Researcher: The target is a helix-turn-helix type 11 domain-containing protein from Candidatus Aenigmatarchaeota archaeon.

Target sequence: MVVFSLDKTIKVLIALARERLTKKQKLILRYLRDNHENITVTSLVPVLSEKLNCSESAVWNNLRSLRKASLVSYGCLDSKGIPAKLTDFGEIVSRELEVRV

Starting nanobody, numbered sequentially along the chain: QVQLVESGGGLVQAGGSLRLSCAASGSTSSIVIMGWYRQAPGKERELVAAIFLGSEFTYYADSVKGRFTISRDNAKNTVYLQMNSLKPEDTAVYYCAALDRRRPRVYWGQGTQVTVSS

A model of the two together, with the target as the first chain:
């Protein structure tokens, strides 16, 4: 008789999603996990640019990658007033991130 | 709701090849990862290979690296597992799996038997 462990199988996929993240992507997810304020993506990008010591263009590229991976959500091209936040999947993936300071 | 249909299993001699297919239908827009698990008699189900649908990043278990290749066809919502240089240890029921980002939740196919004889 075959017994499935749904918790084990989903945990493996979540761990895989976590392992593929770059350092910058992990830092962005950790920031969003730890800062539950309603921050617009237009306000978030300069903050992350300074915190990650990279261009705003690089921050946008990382945010687009995270959105494409369904880990974060923010407004489409009309990003003003729409908060940047973790999705349900992003919350789970970010929960135990190991990021070296 | 998502339905997954596997095909391509069968009996093959060691050293042979098989190609598994998994067609996804239904509400597939929130699926973020598709992959293959396998379960041999008396063992736990293990992840064999996975592909991220957005980036097409691929993962392989160490036991199949270099022998198995996962790929997808976006036009058909279909994921393939090309299995080369098959060994008796690869004998298992192979299950297609799809991770839905909502809740998150895994959908399963009904499985396809792969038997590799000596």
């Amino acid at each position: 008789m075959v017994v499935f462990s749904l918790d084990k199988t989903i945990k493996v996929l979540i761990a895989l999603a976590r392992e593929r993240l770059t350092k910058k992507q992990k830092l962005i997810l950790r920031y969003l996990r730890d800062n539950h304020e309603n921050i617009t993506v237009t306000s978030l990008v300069p903050v992350l640019s300074e915190k990650l010591n990279c261009s705003e263009s690089a921050v946008w590229n990382n945010l687009r990658s995270l959105r494409k991976a369904s880990l974060v959500s923010y407004g489409c091209l009309d990003s003003k007033g729409i908060p940047a936040k973790l999705t349900d999947f992003g919350e789970i993936v970010s929960r135990e991130l190991e990021v070296r300071v | 709701q998502v339905q997954l249909v596997e095909s391509g299993g069968g009996l093959v001699q060691a050293g042979g090849s098989l190609r598994l297919s998994c067609a996804a239908s239904g509400s597939t827009s929130s699926i973020v990862i598709m992959g293959w698990y396998r379960q041999a008699p008396g063992k736990e189900r293990e992840l064999v290979a996975a592909i991220f649908l957005g980036s097409e990043f691929t993962y392989y278990a160490d036991s199949v690296k270099g022998r198995f290749t996962i790929s997808r066809d976006n036009a058909k919502n279909t994921v393939y597992l090309q299995m080369n240089s098959l060994k008796p240890e690869d004998t298992a029921v192979y299950y297609c799996a799809a991770l839905d980002r909502r809740r998150p939740r895994v959908y399963w196919g009904q499985g396809t038997q792969v038997t590799v004889s000596s």

Modeller: All structures and effects on binding here are a prediction model's estimates, presumably reasonable but not measured.

Researcher: Round 1 is p.Arg101Lys, in the binder's CDR3. How does it fare?

Modeller: It ranks worse, so the starting design remains the baseline. Arg101 rests against the target's Phe89, whereas the lysine variant cannot be placed reliably on the target. Lysine keeps the charge but lacks arginine's flat guanidinium group, which may suit an aromatic neighbour better.

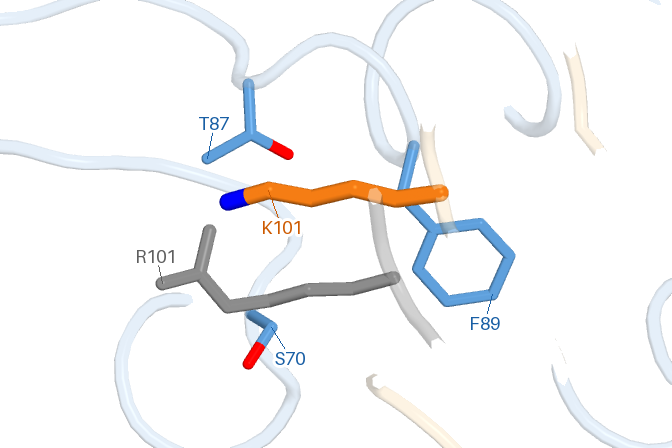
The p.Arg101Lys swap beside target Ser70, Thr87 and Phe89, with the old side chain gray, the new one orange and target residues blue. Here and below, any dashes link polar atoms that lie close in one sampled model; a bond that most other predictions lack is treated as absent in the text.

Researcher: Round 2 puts p.Arg101Ile at the same position.

Modeller: That is predicted to be harmful, and it is dropped. Again no trustworthy binding arrangement emerges. A hydrophobic side chain might seem a natural partner for the target's Phe89, but isoleucine branches right beside the backbone and may restrict the loop's shape.

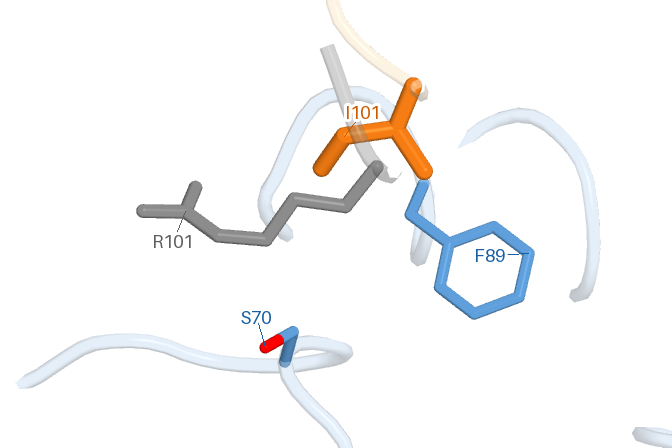
The p.Arg101Ile swap, with target Ser70 and Phe89.

Researcher: What about p.Val106Ile, further along CDR3, in round 3?

Modeller: The modelled interaction gets stronger, and this becomes the baseline. Val106 touches the target's Ile10, while Ile106 also reaches Thr9 and Leu13 on the same helix. The extra carbon plausibly fills space against this largely nonpolar surface while preserving valine's branched shape.

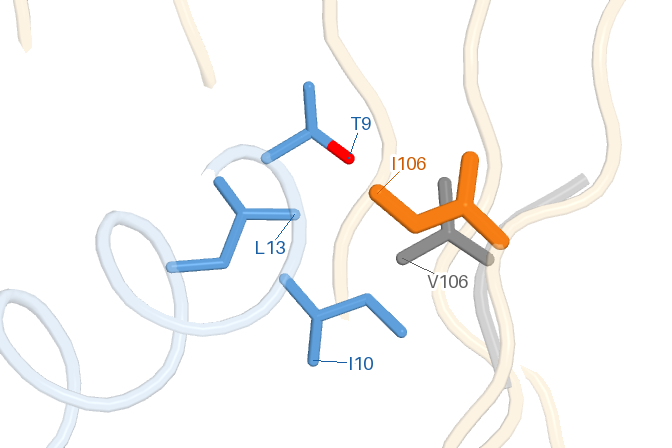
The p.Val106Ile swap, with target Thr9, Ile10 and Leu13.

Researcher: Round 4 is p.Ile33Ala, in CDR1.

Modeller: It is predicted to be harmless but no improvement, so Ile33 stays. Isoleucine lies against the target's Leu13, and alanine makes no consistent contact. The binder's Phe52 also loses touch with target Arg20. Other binder residues, including Leu47 and Leu99, cover Leu13, which may explain why the shorter side chain is tolerated.

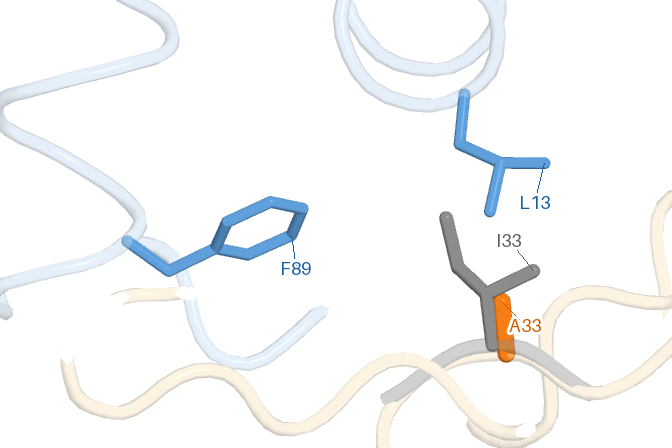
The p.Ile33Ala swap, with target Leu13 and Phe89.

Researcher: Round 5 combines p.Val32Gln in CDR1, p.Tyr59Leu in CDR2 and p.Arg102Asn in CDR3.

Modeller: Together they rank far worse, and none is kept. In the baseline, Val32 meets the target's Ser70 and Phe89, Tyr59 covers Leu16, and Arg102 only grazes Asp88. The variant's position on the target is too uncertain to assign new contacts. Putting a polar amide beside Phe89 or removing the ring over Leu16 could each be costly, but this round cannot separate the swaps.

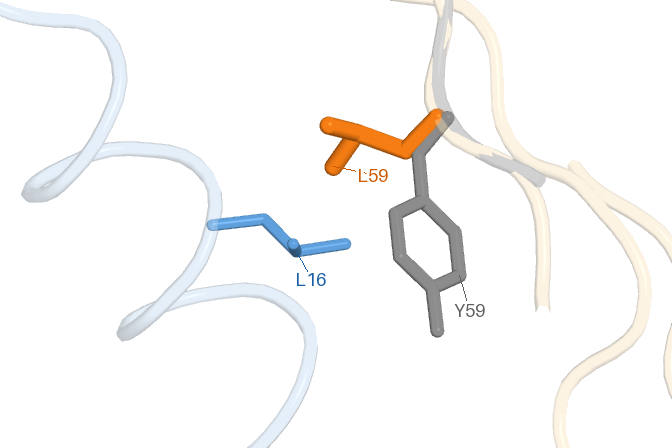
The p.Tyr59Leu swap beside target Leu16, with the variant laid onto the earlier design's pose.

Researcher: What does p.Phe52Pro, in CDR2, do in round 6?

Modeller: It is predicted to destabilize the complex greatly, so Phe52 stays. Its ring spans the target's Leu16, Ala17 and Arg20, and with proline the model finds no convincing way to dock the binder. Proline removes that broad surface and constrains the backbone, so both packing and loop shape may suffer.

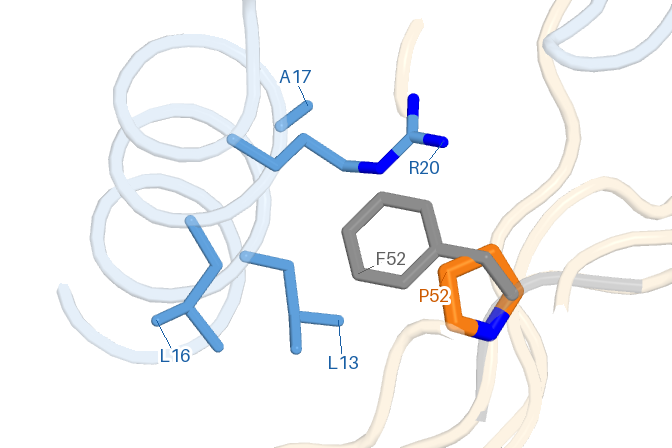
The p.Phe52Pro swap beside target Leu13, Leu16, Ala17 and Arg20, with the variant laid onto the earlier design's pose.

Researcher: Round 7 is p.Ser55Phe, also in CDR2.

Modeller: This ranks better and is carried forward. Ser55 hydrogen-bonds to the target's Arg20. Phe55 gives up that bond and nestles among Ala17, Arg20, Leu21 and Ala69, where burying nonpolar surface probably outweighs an exposed polar contact. Elsewhere, the binder's Leu99 gains contact with target Ile10, while Phe52 lets go of Arg20 and Ile106 of Thr9 and Leu13.

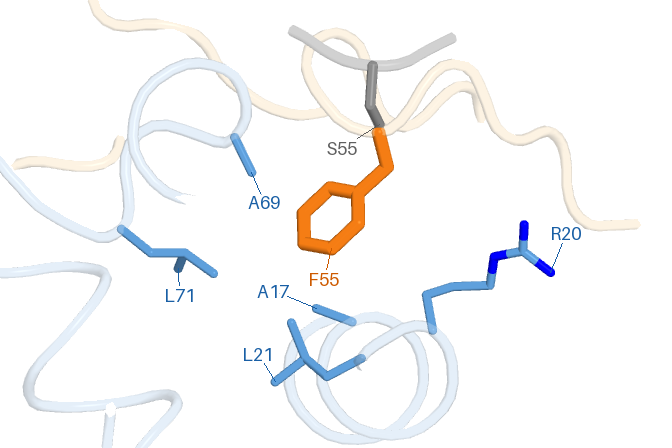
The p.Ser55Phe swap, with target Ala17, Arg20, Leu21, Ala69 and Leu71.

Researcher: And p.Leu99His, in CDR3, for round 8?

Modeller: The modelled interaction gets much weaker, and the baseline keeps leucine. Leu99 sits against the target's Ile10 and Leu13, while the histidine variant has no dependable docked structure. Histidine's polar ring nitrogens would probably find few hydrogen-bond partners among those aliphatic side chains.

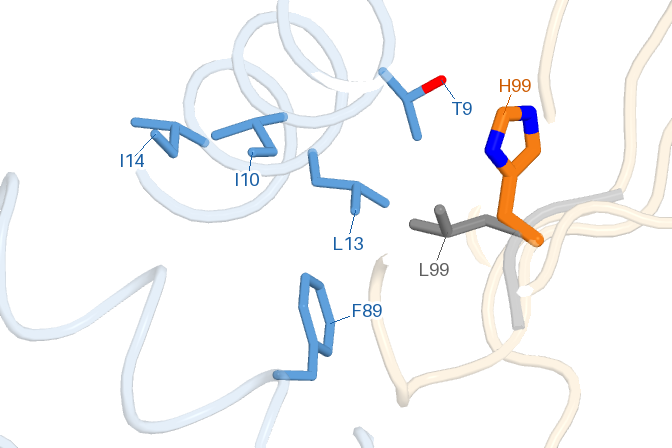
The p.Leu99His swap, with target Thr9, Ile10, Leu13, Ile14 and Phe89.

Researcher: Round 9 brings p.Gly54Ser, in CDR2.

Modeller: It ranks far worse and is discarded. Gly54 brushes the target's Lys68 and Ala69, and serine just as lightly brushes Lys68 and Ser70. More telling, the neighbouring binder residue Phe55 loses target Ala17 and Leu21. Glycine may allow a backbone turn that seats that ring properly.

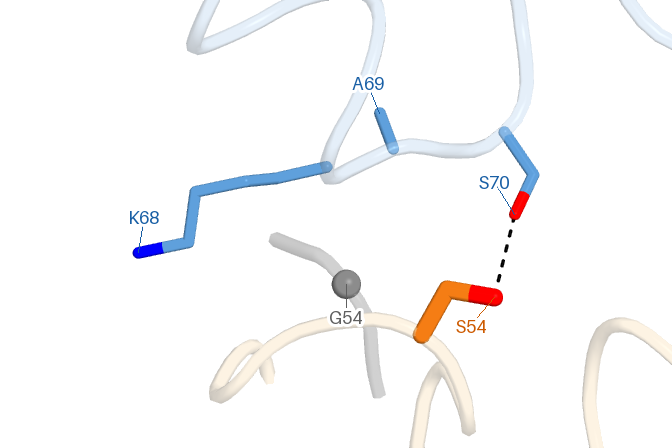
The p.Gly54Ser swap, with target Lys68, Ala69 and Ser70.

Researcher: Round 10 returns to CDR1 with p.Ile33Phe.

Modeller: The swap is predicted to be very harmful, so Ile33 remains. Phenylalanine still touches the target's Leu13, but the binder's framework residue Leu47 loses target Val12. Since alanine is tolerated at position 33, the likely problem is excess bulk nudging the two surfaces out of fit.

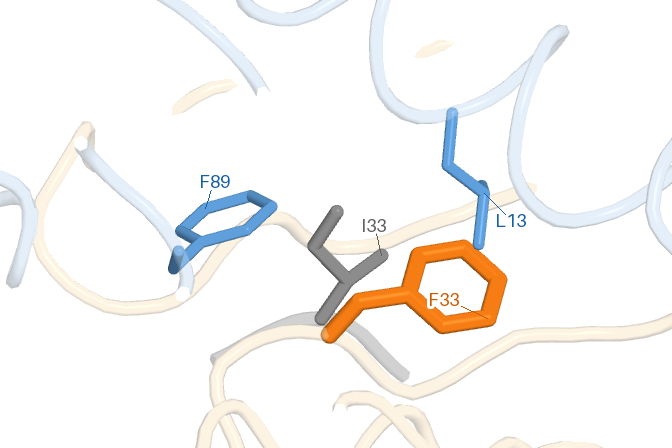
The p.Ile33Phe swap, with target Leu13 and Phe89.

Researcher: How does p.Phe57Gln, in CDR2, do in round 11?

Modeller: It ranks worse, leaving the baseline unchanged. Both side chains lie against the target's Arg20. The variant even adds contacts: the binder's Thr58 backbone hydrogen-bonds to Arg20, Phe52 touches Arg20 again, and Ile106 regains target Thr9. However, Phe55 loses target Ala17. An aromatic ring may partner arginine better than an amide does, and added contacts alone do not ensure a better prediction.

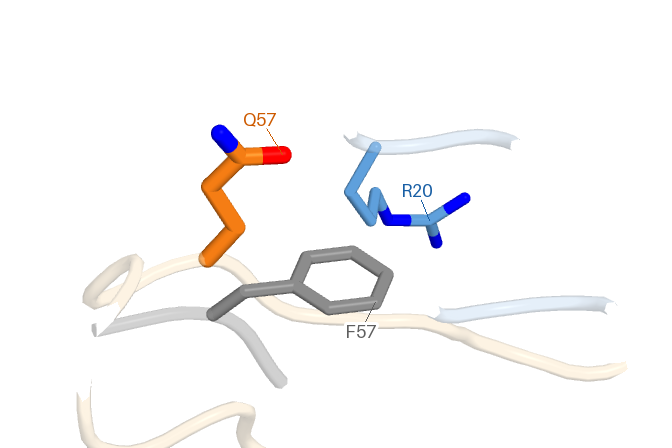
The p.Phe57Gln swap, with target Arg20.

Researcher: Round 12 is p.Arg101Gly, back in CDR3.

Modeller: It is predicted to stabilize the complex and joins the baseline. In place of arginine's side-chain contact with the target's Phe89, Gly101 forms a hydrogen bond from its own backbone to that of Phe89. Glycine's flexibility and small size probably permit this close approach. Lysine and isoleucine would give up arginine's contact without offering that freedom.

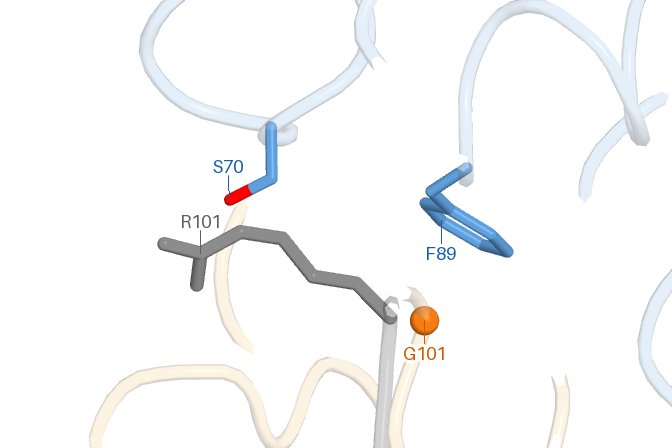
The p.Arg101Gly swap, with target Ser70 and Phe89.

Researcher: Next door, round 13 tries p.Arg102Lys.

Modeller: The ranking is essentially unchanged, and the swap is not adopted. Either positive side chain only skims the target's Asp88. The salt bridge between the binder's Glu44 and target Lys8 also disappears without evident cost, suggesting that it is not essential.

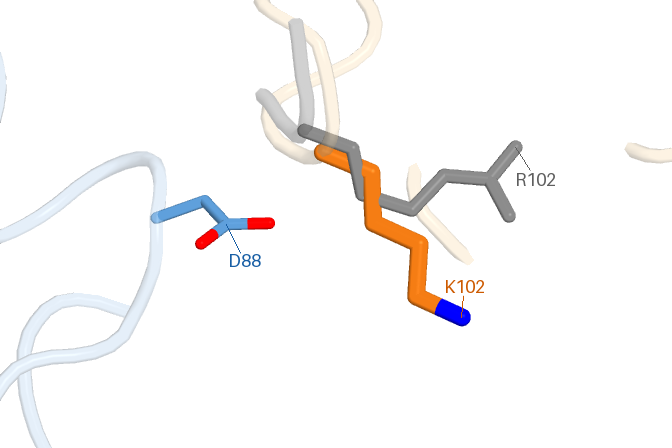
The p.Arg102Lys swap, with target Asp88.

Researcher: Round 14 changes CDR2 with p.Phe52Leu, p.Phe55Asp and p.Glu56Leu.

Modeller: The modelled interaction becomes far weaker, and the baseline stands. Position 52 leaves the target's Leu16 and Ala17 for Ala69, and the binder's Phe57 takes over those vacated contacts. Asp55 abandons the site formed by target Ala17, Arg20, Leu21 and Ala69 and makes a salt bridge to Lys68. That was Glu56's partner, and Leu56 has no lasting contact.

In the binder's framework, Tyr37 loses its hydrogen bond to the backbone of target Thr9, and Leu47 loses Val12. The whole binder seems to shift, perhaps for want of its aromatic anchors, though no single swap can be blamed.

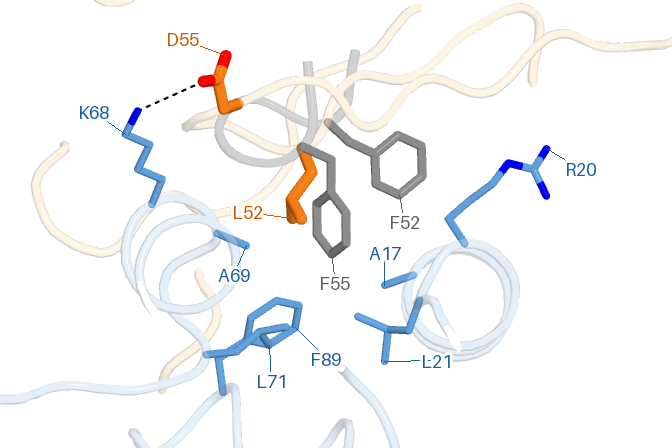
The p.Phe55Asp and p.Phe52Leu swaps, with target Ala17, Arg20, Leu21, Lys68, Ala69, Leu71 and Phe89.

Researcher: Round 15 combines p.Leu53Ile and p.Glu56Asp in CDR2 with p.Arg102Asn in CDR3.

Modeller: The set is predicted to be helpful and becomes the baseline. Neither residue at 53 contacts the target consistently. Asp56 keeps the salt bridge to target Lys68 but loses glutamate's additional packing against it, and Asn102 is as marginal at target Asp88 as arginine was. These contacts do not explain the gain, and it cannot be credited to one swap. Asn102, also part of round 5, is evidently acceptable in this company.

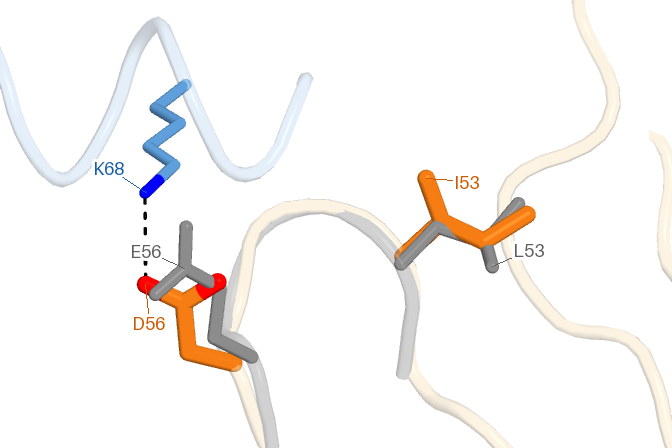
The p.Glu56Asp and p.Leu53Ile swaps, with target Lys68.

Researcher: Round 16 is p.Tyr59Ile, in CDR2.

Modeller: It ranks much worse, so tyrosine stays. Ile59 still meets the target's Leu16, and the binder's Phe55 gains target Leu21, but Leu47 loses Val12 and Phe52 loses Leu13. Tyrosine's broad ring may hold the neighbouring packing in register in a way a smaller aliphatic side chain cannot. That would also fit round 5, although leucine there came with other swaps.

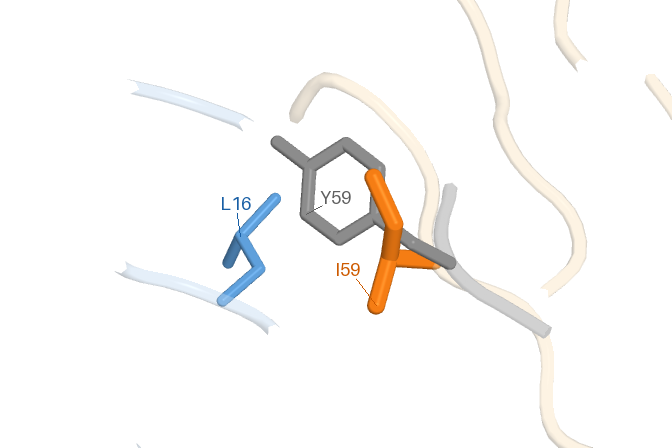
The p.Tyr59Ile swap, with target Leu16.

Researcher: Which design is best overall?

Modeller: The one from round 15, which ranks far better than the start and has a confidently predicted interface. It carries p.Leu53Ile, p.Ser55Phe, p.Glu56Asp, p.Arg101Gly, p.Arg102Asn and p.Val106Ile.

Its sequence is: QVQLVESGGGLVQAGGSLRLSCAASGSTSSIVIMGWYRQAPGKERELVAAIFIGFDFTYYADSVKGRFTISRDNAKNTVYLQMNSLKPEDTAVYYCAALDGNRPRIYWGQGTQVTVSS

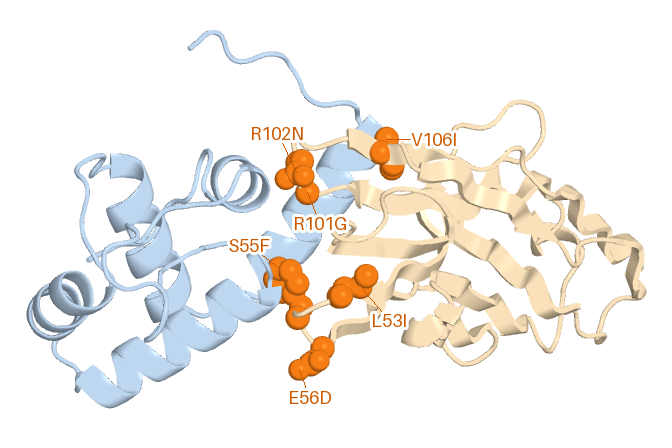
The whole final complex, with the target pale blue, the binder pale orange and side chains that differ from the start as orange spheres.

Researcher: So what does this target want from a binder?

Modeller: The predictions favor well-fitted hydrophobic cover along the target helix that runs through Thr9, Ile10, Val12, Leu13, Leu16 and Ala17. The binder's aliphatic Leu47, Leu99 and Ile106 supply part of it, with Tyr37 and Trp108 at target Thr9. In CDR2 they favor aromatic rings: Phe52 over target Leu13, Leu16 and Ala17, Tyr59 on Leu16, Phe57 against Arg20, and Phe55 among Ala17, Arg20, Ala69, Leu71 and Phe89.

They also favor glycine at binder position 54, probably to seat Phe55, and at 101, for the backbone hydrogen bond to target Phe89. An acidic residue at 56 pairs with target Lys68, though its contribution is never isolated, and position 102 appears tolerant.

The changes the predictions argue against are a large ring at binder position 33, proline at 52, serine at 54, histidine at 99, lysine or isoleucine at 101, and loss of the rings at 57 and 59.